# A nanobody against a PucR helix-turn-helix domain

A tryptophan on one of the target's helices was the most distinctive residue of this site. Its broad aromatic ring shared the surface with an arginine and a loop rich in aspartates. The target was a PucR C-terminal helix-turn-helix domain-containing protein from Actinomycetes, possibly just one domain of it, and the binder was a nanobody. All structures and effects on binding here came from prediction, and none was measured.

Target sequence: MALVRHREGGIAGLVAPAEADAHARELLGPLGGSAPLTETLRTWLSLHGSWDRTAAALSVHRNTVRQRITRCATLLDADLDDPDVRMELWFALGRTDPPG

Starting nanobody: QVQLVESGGGLVQAGDSLTLSCAASGRTSNIKKVGWFRQHPGKEREFVASIIVRDGSTYYADSVKGRFTISRDDVKNMVYLQMNSLKPEDTAVYYCAATAVSIDSNDPGDFGYWGQGTQVTVSS

Here is the predicted structure of the unmutated complex.
Amino acid sequence: MALVRHREGGIAGLVAPAEADAHARELLGPLGGSAPLTETLRTWLSLHGSWDRTAAALSVHRNTVRQRITRCATLLDADLDDPDVRMELWFALGRTDPPG
Amino acid sequence: QVQLVESGGGLVQAGDSLTLSCAASGRTSNIKKVGWFRQHPGKEREFVASIIVRDGSTYYADSVKGRFTISRDDVKNMVYLQMNSLKPEDTAVYYCAATAVSIDSNDPGDFGYWGQGTQVTVSS
């Protein structure tokens, strides 16, 4: 079954780009632009909070994933088990990706 | 953010009992697990006990099982460590720690919030 093709009108189409970018910068600011923390958080979220799959995807030990995610949760002061929090962070992390 | 403040440390005799308290303040609704760690002179921090906020499950290091009890008061945002039958080898700085992440291990790196510690000294 083919995935629904994304058109203007998804959640990204419901927000002003400049406001979404500003929100992402504010939300993710406590991570201090750390590539290891940001990459680990994005990967962990994309793998539904799996420690082992995240460690494999990043080629690091699962202890490293735990330490980084713990650091993210502390810095963001966020409940990473909350699906609303995960959704907010996932959307924000999409704004910080480099082009291409 | 979450702030943790320990109290109740002091100098006691071997065989005595002592209760440590950990007061949590700030955004405490994020806390998933609270633990006690201790650091002996010249050593790394080691796990003592932990309690899961959601269901009250407790875990203990082998060296303290049967002598120490961790408990939590949800209303006061307090966690306690009751230490019975204290031995000179229990002498350490005791730290309260908390994590906002659901993790099944009890390594110091799994905890993001730390108190400043309270000294417990057990003399012969």
């Amino acid at each position: 079954m083919a995935l629904v093709r994304h058109r203007e009108g998804g959640i990204a189409g419901l927000v002003a780009p400049a406001e979404a970018d500003a929100h992402a910068r504010e939300l993710l600011g406590p991570l201090g632009g750390s590539a290891p923390l940001t990459e680990t958080l994005r990967t962990w979220l994309s793998l539904h909070g799996s420690w082992d799959r995240t460690a494999a995807a990043l080629s690091v030990h699962r202890n490293t994933v735990r330490q980084r995610i713990t650091r993210c949760a502390t810095l963001l002061d966020a409940d990473l088990d909350d699906p609303d929090v995960r959704m907010e962070l996932w959307f924000a992390l999409g704004r910080t990706d480099p082009p291409g | 953010q979450v702030q943790l403040v320990e109290s109740g440390g002091g100098l006691v005799q071997a065989g005595d009992s002592l209760t440590l308290s950990c007061a949590a303040s700030g955004r405490t609704s994020n806390i998933k697990k609270v633990g006690w760690f201790r650091q002996h002179p010249g050593k790394e921090r080691e796990f003592v006990a932990s309690i899961i906020v959601r269901d009250g499950s407790t875990y203990y290091a082998d060296s303290v099982k049967g002598r120490f009890t961790i408990s939590r008061d949800d209303v006061k945002n307090m966690v306690y460590l009751q230490m019975n039958s204290l031995k000179p080898e229990d002498t350490a700085v005791y730290y309260c720690a908390a994590t906002a992440v659901s993790i099944d291990s009890n390594d110091p790196g799994d905890f993001g919030y730390w108190g400043q510690g309270t000294q417990v000294t057990v003399s012969s």

Numbering runs sequentially along each chain rather than by an antibody scheme. The target's helices contributed the tryptophan, W51, along with N63, R66, Q67, I69, T70, A73 and T74, while its loop contributed D77, A78, D79 and D81. The nanobody's CDR1 faced that loop, and its CDR3 reached across the helices. Each variant made one change to the nanobody and was compared with the best design so far.

## The acidic loop and the neighboring helices

The first change was N30->L in CDR1, where the asparagine only grazed target D77, A78 and D79. Its predicted effect was to improve target engagement. The leucine rested against those same residues, probably because even an acidic loop offers nonpolar surface, here the alanine methyl and the aspartate methylenes. This variant became the best design so far.

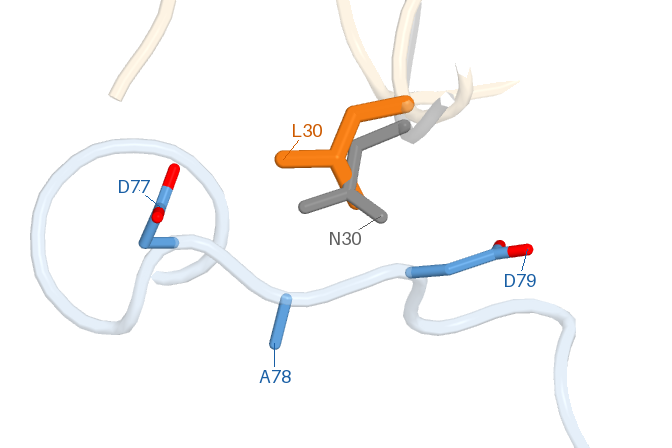
N30->L beside target D77, A78 and D79, with the old side chain gray, the new one orange and target residues blue. Only one of the repeated predictions is pictured each time, with dashes for its possible hydrogen bonds; only those that persist from model to model count as bonds in the text.

S102->A removed a CDR3 hydroxyl that hydrogen-bonded to target D81. The change seemed to diminish predicted affinity. Alanine made only faint contact with target W51 and D81, and since the two side chains differ by just the hydroxyl, the missing bond was the likely cause.

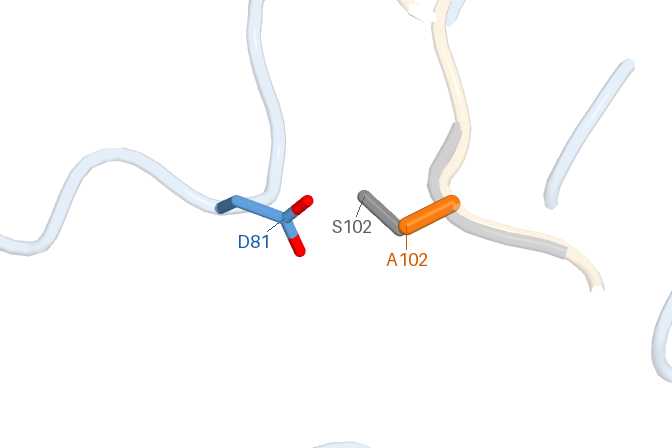
S102->A beside target D81.

G109->H added a side chain where a CDR3 glycine had brushed target R66, Q67 and T70. According to the model, this probably impaired binding. The histidine lay against target Q67, but nanobody D107 lost its salt bridge to target R66. Glycine allows backbone shapes that other residues resist, so replacing it may have shifted the loop.

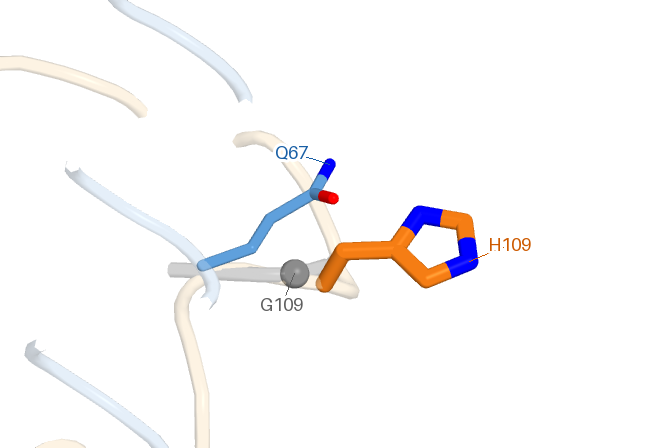
G109->H beside target Q67.

K32->R exchanged one positive side chain for another in CDR1, where the lysine formed salt bridges with target D79 and D81. Following the change, predicted binding was greatly reduced. Arginine kept those bridges and nanobody S102 gained a backbone hydrogen bond to D81, but nanobody I103 came away from target R66. The contacts hardly explained so large a drop, though the bulkier arginine may have displaced CDR3.

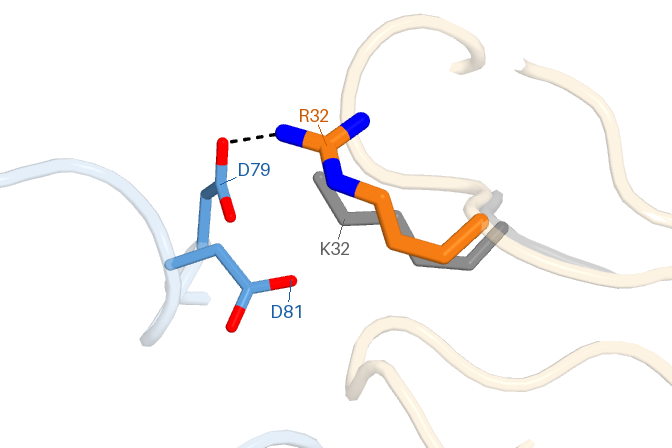
K32->R beside target D79 and D81.

V101->Q put a longer, polar side chain in place of a CDR3 valine that nestled against target W51 and I69. The computation suggested much poorer binding. Glutamine only skimmed target W44, W51, I69, T70, A73 and L80, and nanobody I103 again lost contact with target R66. This largely hydrophobic patch probably offered an amide little in return for shedding its water.

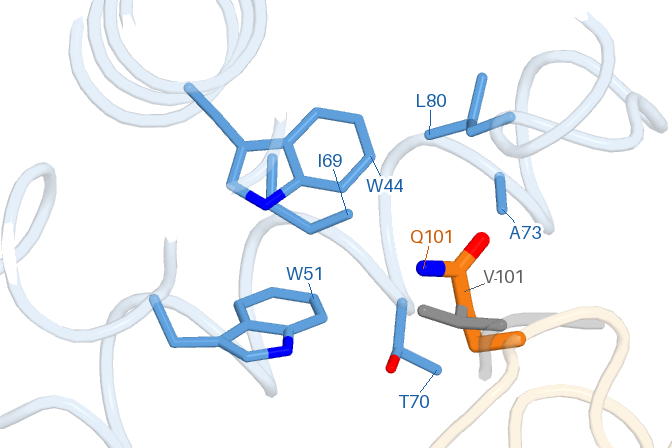
V101->Q among target W44, W51, I69, T70, A73 and L80.

S105->L replaced a CDR3 serine that hydrogen-bonded to target R66. Modelled engagement fell relative to the best design so far. Leucine leaned on the arginine, but that nonpolar contact apparently did not make up for a hydroxyl able to accept a hydrogen bond.

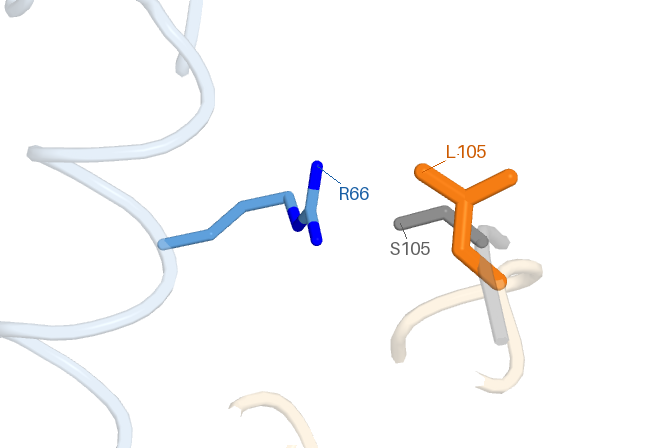
S105->L beside target R66.

## CDR1 along the acidic loop

L30->R placed a positive charge where the leucine lay along target D77, A78 and D79. It appeared to cut predicted affinity sharply. Arginine still covered these residues and hydrogen-bonded to the D77 backbone, while nanobody R27 lost its own bond to that backbone and simply rested against D77. The neighboring arginines may have competed, and the new charge found no salt bridge despite the acids nearby.

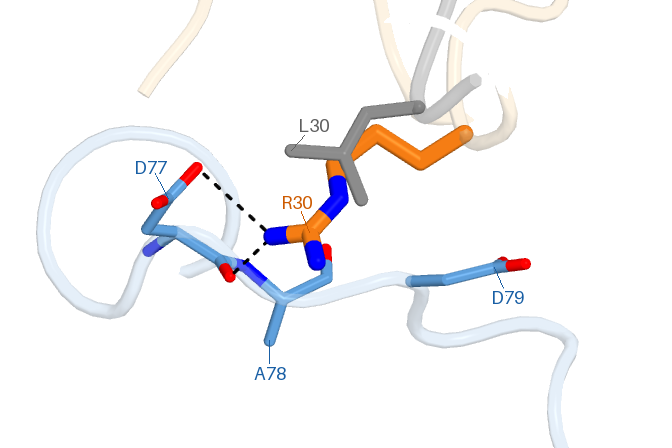
L30->R beside target D77, A78 and D79.

K32->H put a shorter, mostly neutral side chain in place of the lysine bridging target D79 and D81. The change was predicted to impair binding, though less than arginine had. Histidine hydrogen-bonded to D79 and lay against D81. Nanobody R27, V101 and S102 gained contacts with target D77, W44 and D81 respectively, while nanobody Y113 lost its hydrogen bond to D77. These neutral contacts were probably an incomplete substitute for the salt bridges.

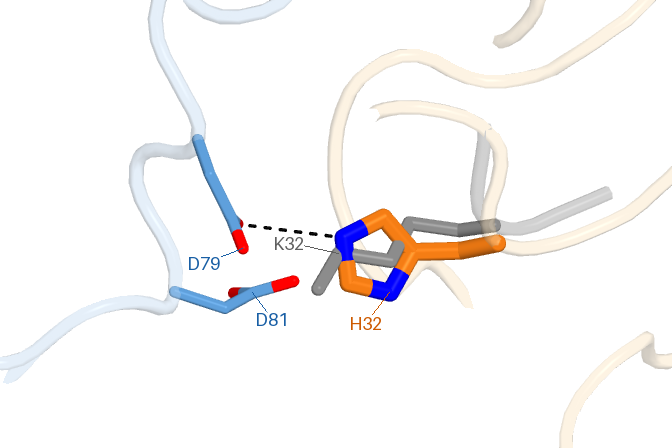
K32->H beside target D79 and D81.

## CDR3 over the helices and the start of the loop

A100->S added a hydroxyl to a CDR3 alanine that lightly touched target A73 and A78. With this change, computed binding was enhanced. Serine remained in light contact with both and also grazed target D79. A small polar group may have suited the edge of the acidic loop, but no new hydrogen bond appeared to explain the gain. The variant became the best design so far, carrying L30 and S100 forward.

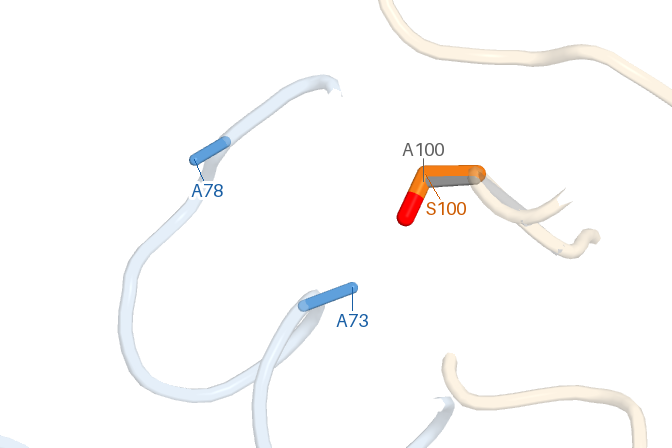
A100->S beside target A73 and A78.

S100->I put a branched hydrophobic residue where the serine skimmed target A73, A78 and D79. The prediction suggested essentially unchanged binding. Isoleucine settled against A73 while nanobody L30 lost its contact with A78, so gain and loss may have cancelled. The position evidently did not require a hydroxyl, but with no improvement the serine stayed.

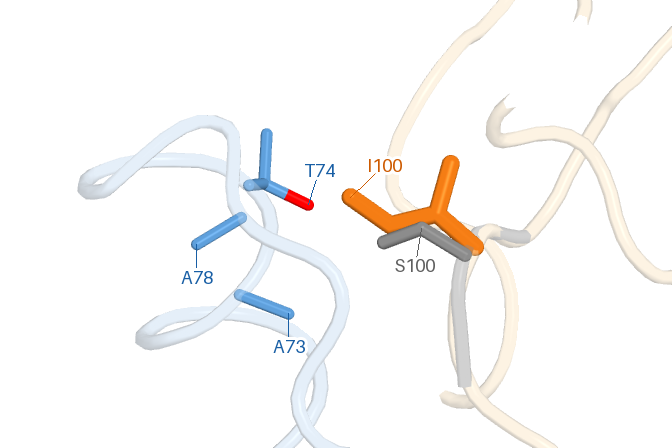
S100->I beside target A73, T74 and A78.

Y113->A removed a CDR3 ring that lay on target T74 and whose side chain could supply the hydrogen bond seen to target D77. The predicted effect on engagement was a large reduction. Alanine made no lasting contact with the target, and a renewed contact between nanobody V101 and target I69 did not compensate. Tyrosine probably served both the helix and the loop, although this variant could not separate the roles of ring and hydroxyl.

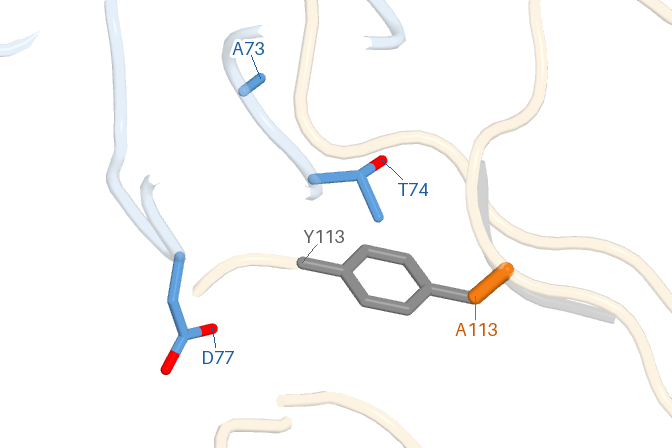
Y113->A beside target A73, T74 and D77.

V101->T swapped a methyl for a hydroxyl on the valine resting against target W51. This seemed to diminish predicted affinity severely. The model could not place the nanobody reliably, so no new contacts could be read. Threonine has nearly the shape of valine, which, together with the glutamine result, pointed to polarity as the problem beside the tryptophan.

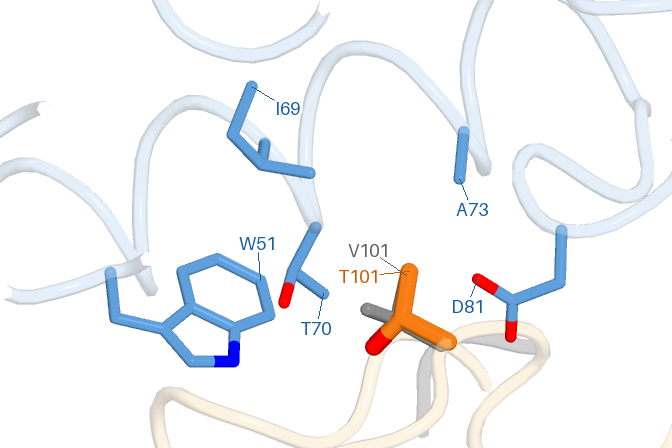
V101->T with target W51, I69, T70, A73 and D81.

D110->N neutralized a CDR3 aspartate that lay against target R66 and formed a salt bridge with it. In the model, this probably weakened binding. Asparagine merely brushed target N63, R66, Q67 and T70, and nanobody S105 and D107 also lost their hydrogen bond and salt bridge to R66. The negative charge may have held the arginine in position for its other partners.

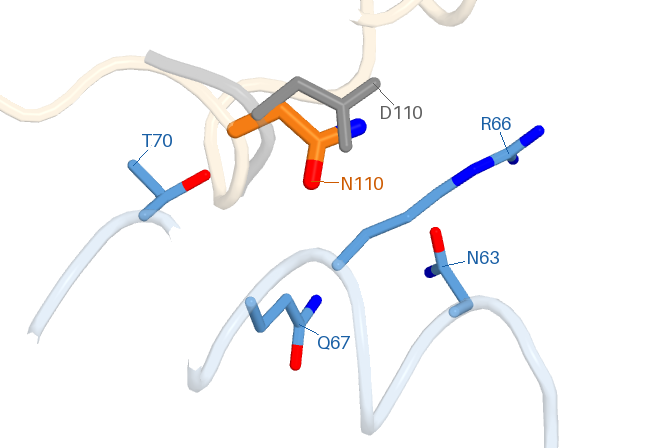
D110->N beside target N63, R66, Q67 and T70.

S100->R introduced a long, charged side chain where the serine sat lightly against target A73, A78 and D79. Afterward, predicted binding was far lower, and no dependable arrangement of the complex emerged. Since alanine, serine and isoleucine had all been accommodated, arginine's length or charge was the likely obstacle.

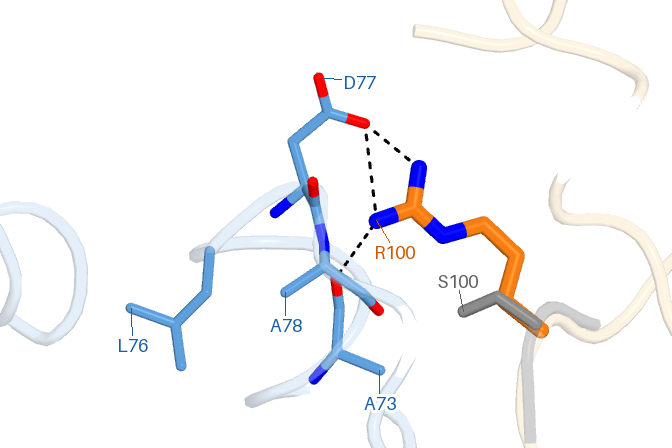
S100->R with target A73, L76, D77 and A78.

## The loop and the helix leading into it

L30->Q substituted a polar side chain of similar size for the leucine covering target D77, A78 and D79. The calculation suggested far poorer binding. Glutamine hydrogen-bonded to D77 but gave up the close fit along the loop. With asparagine and arginine also ranking below leucine, the position appeared to favor nonpolar contact over added hydrogen bonds.

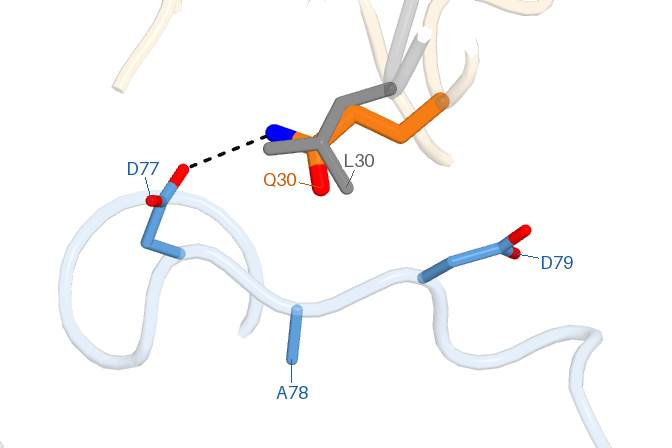
L30->Q beside target D77, A78 and D79.

G112->R replaced a CDR3 glycine that just reached target T70 and T74. Modelled engagement dropped steeply, and the nanobody's placement became uncertain. The glycine may have left little room for a large side chain against the helix, or its flexibility may have helped position the adjacent nanobody Y113.

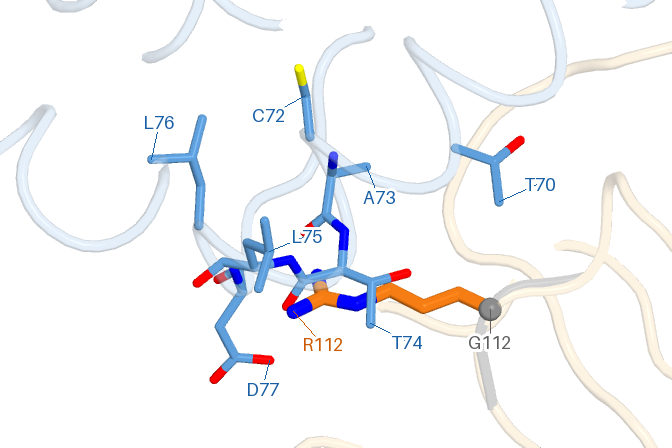
G112->R laid onto the earlier design's pose, with target T70, C72, A73, T74, L75, L76 and D77.

K32->A cut away the lysine's charged end, which paired with target D79 and D81. Predicted affinity appeared to fall sharply, and the model found no convincing way to seat the nanobody. Taken with the arginine and histidine variants, this suggested that the site depended on both lysine's charge and its slender shape.

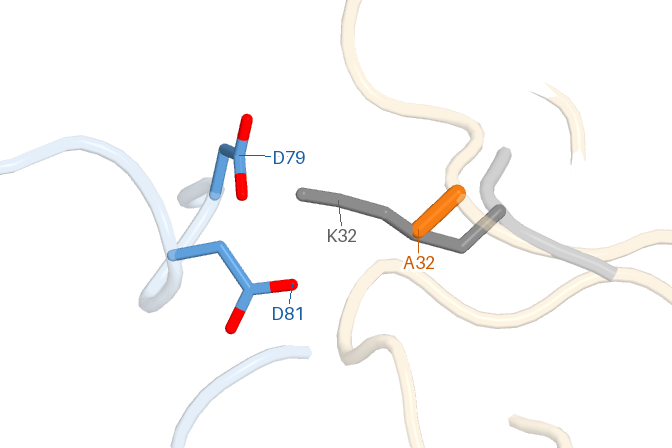
K32->A with target D79 and D81.

G109->L put a hydrophobic side chain on the glycine near target R66, Q67 and T70. It was expected, from the model, to impair binding. Leucine only grazed T70, and nanobody D107 lost its salt bridge to R66, just as it had with histidine. The same loss with unlike side chains suggested that glycine let this turn present D107 to the arginine.

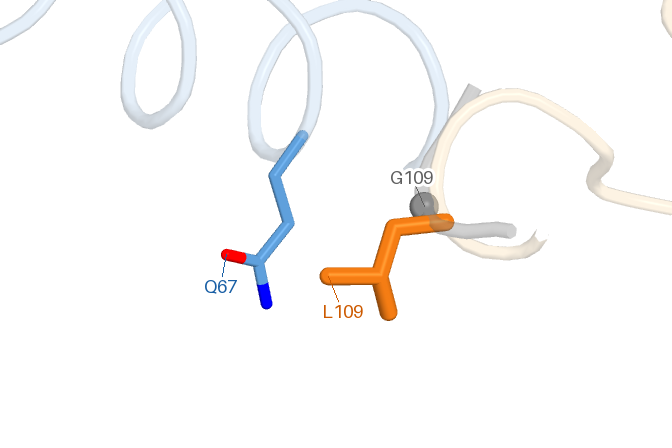
G109->L beside target Q67.

## The whole interface

The best design overall carried N30->L and A100->S. It was predicted to bind far better than the starting nanobody, with moderate confidence in the modelled interface.

Final nanobody: QVQLVESGGGLVQAGDSLTLSCAASGRTSLIKKVGWFRQHPGKEREFVASIIVRDGSTYYADSVKGRFTISRDDVKNMVYLQMNSLKPEDTAVYYCAATSVSIDSNDPGDFGYWGQGTQVTVSS

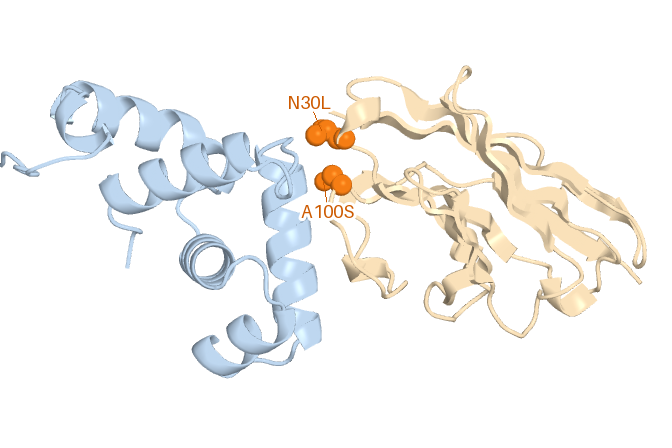
The final complex, with the target pale blue, the nanobody pale orange and the side chains that differ from the start as orange spheres.

At the target's acidic loop, the predictions favored a lysine at nanobody position 32 to pair with D79 and D81, a serine at 102 to hydrogen-bond to D81, and a leucine at 30 to lie along D77, A78 and D79. A tyrosine at 113 linked target T74 and D77. Nanobody Q1 and R27 also bonded to D77, but were never varied.

On the helices, the predictions favored a nonpolar valine at nanobody position 101 against target W51, with the untested I103 alongside. Target R66 was best met by the oxygen-bearing side chains of nanobody S105, D107 and D110, with the charge at 110 retained. Position 100 did about equally well with serine or isoleucine.

The predictions disfavored polar side chains at nanobody positions 30 and 101, bulky replacements for the glycines at 109 and 112, and removal of the groups that bonded to the target's charged residues. They also argued against adding arginine simply because the loop was acidic, since it fared much worse at 30, 32, 100 and 112 alike.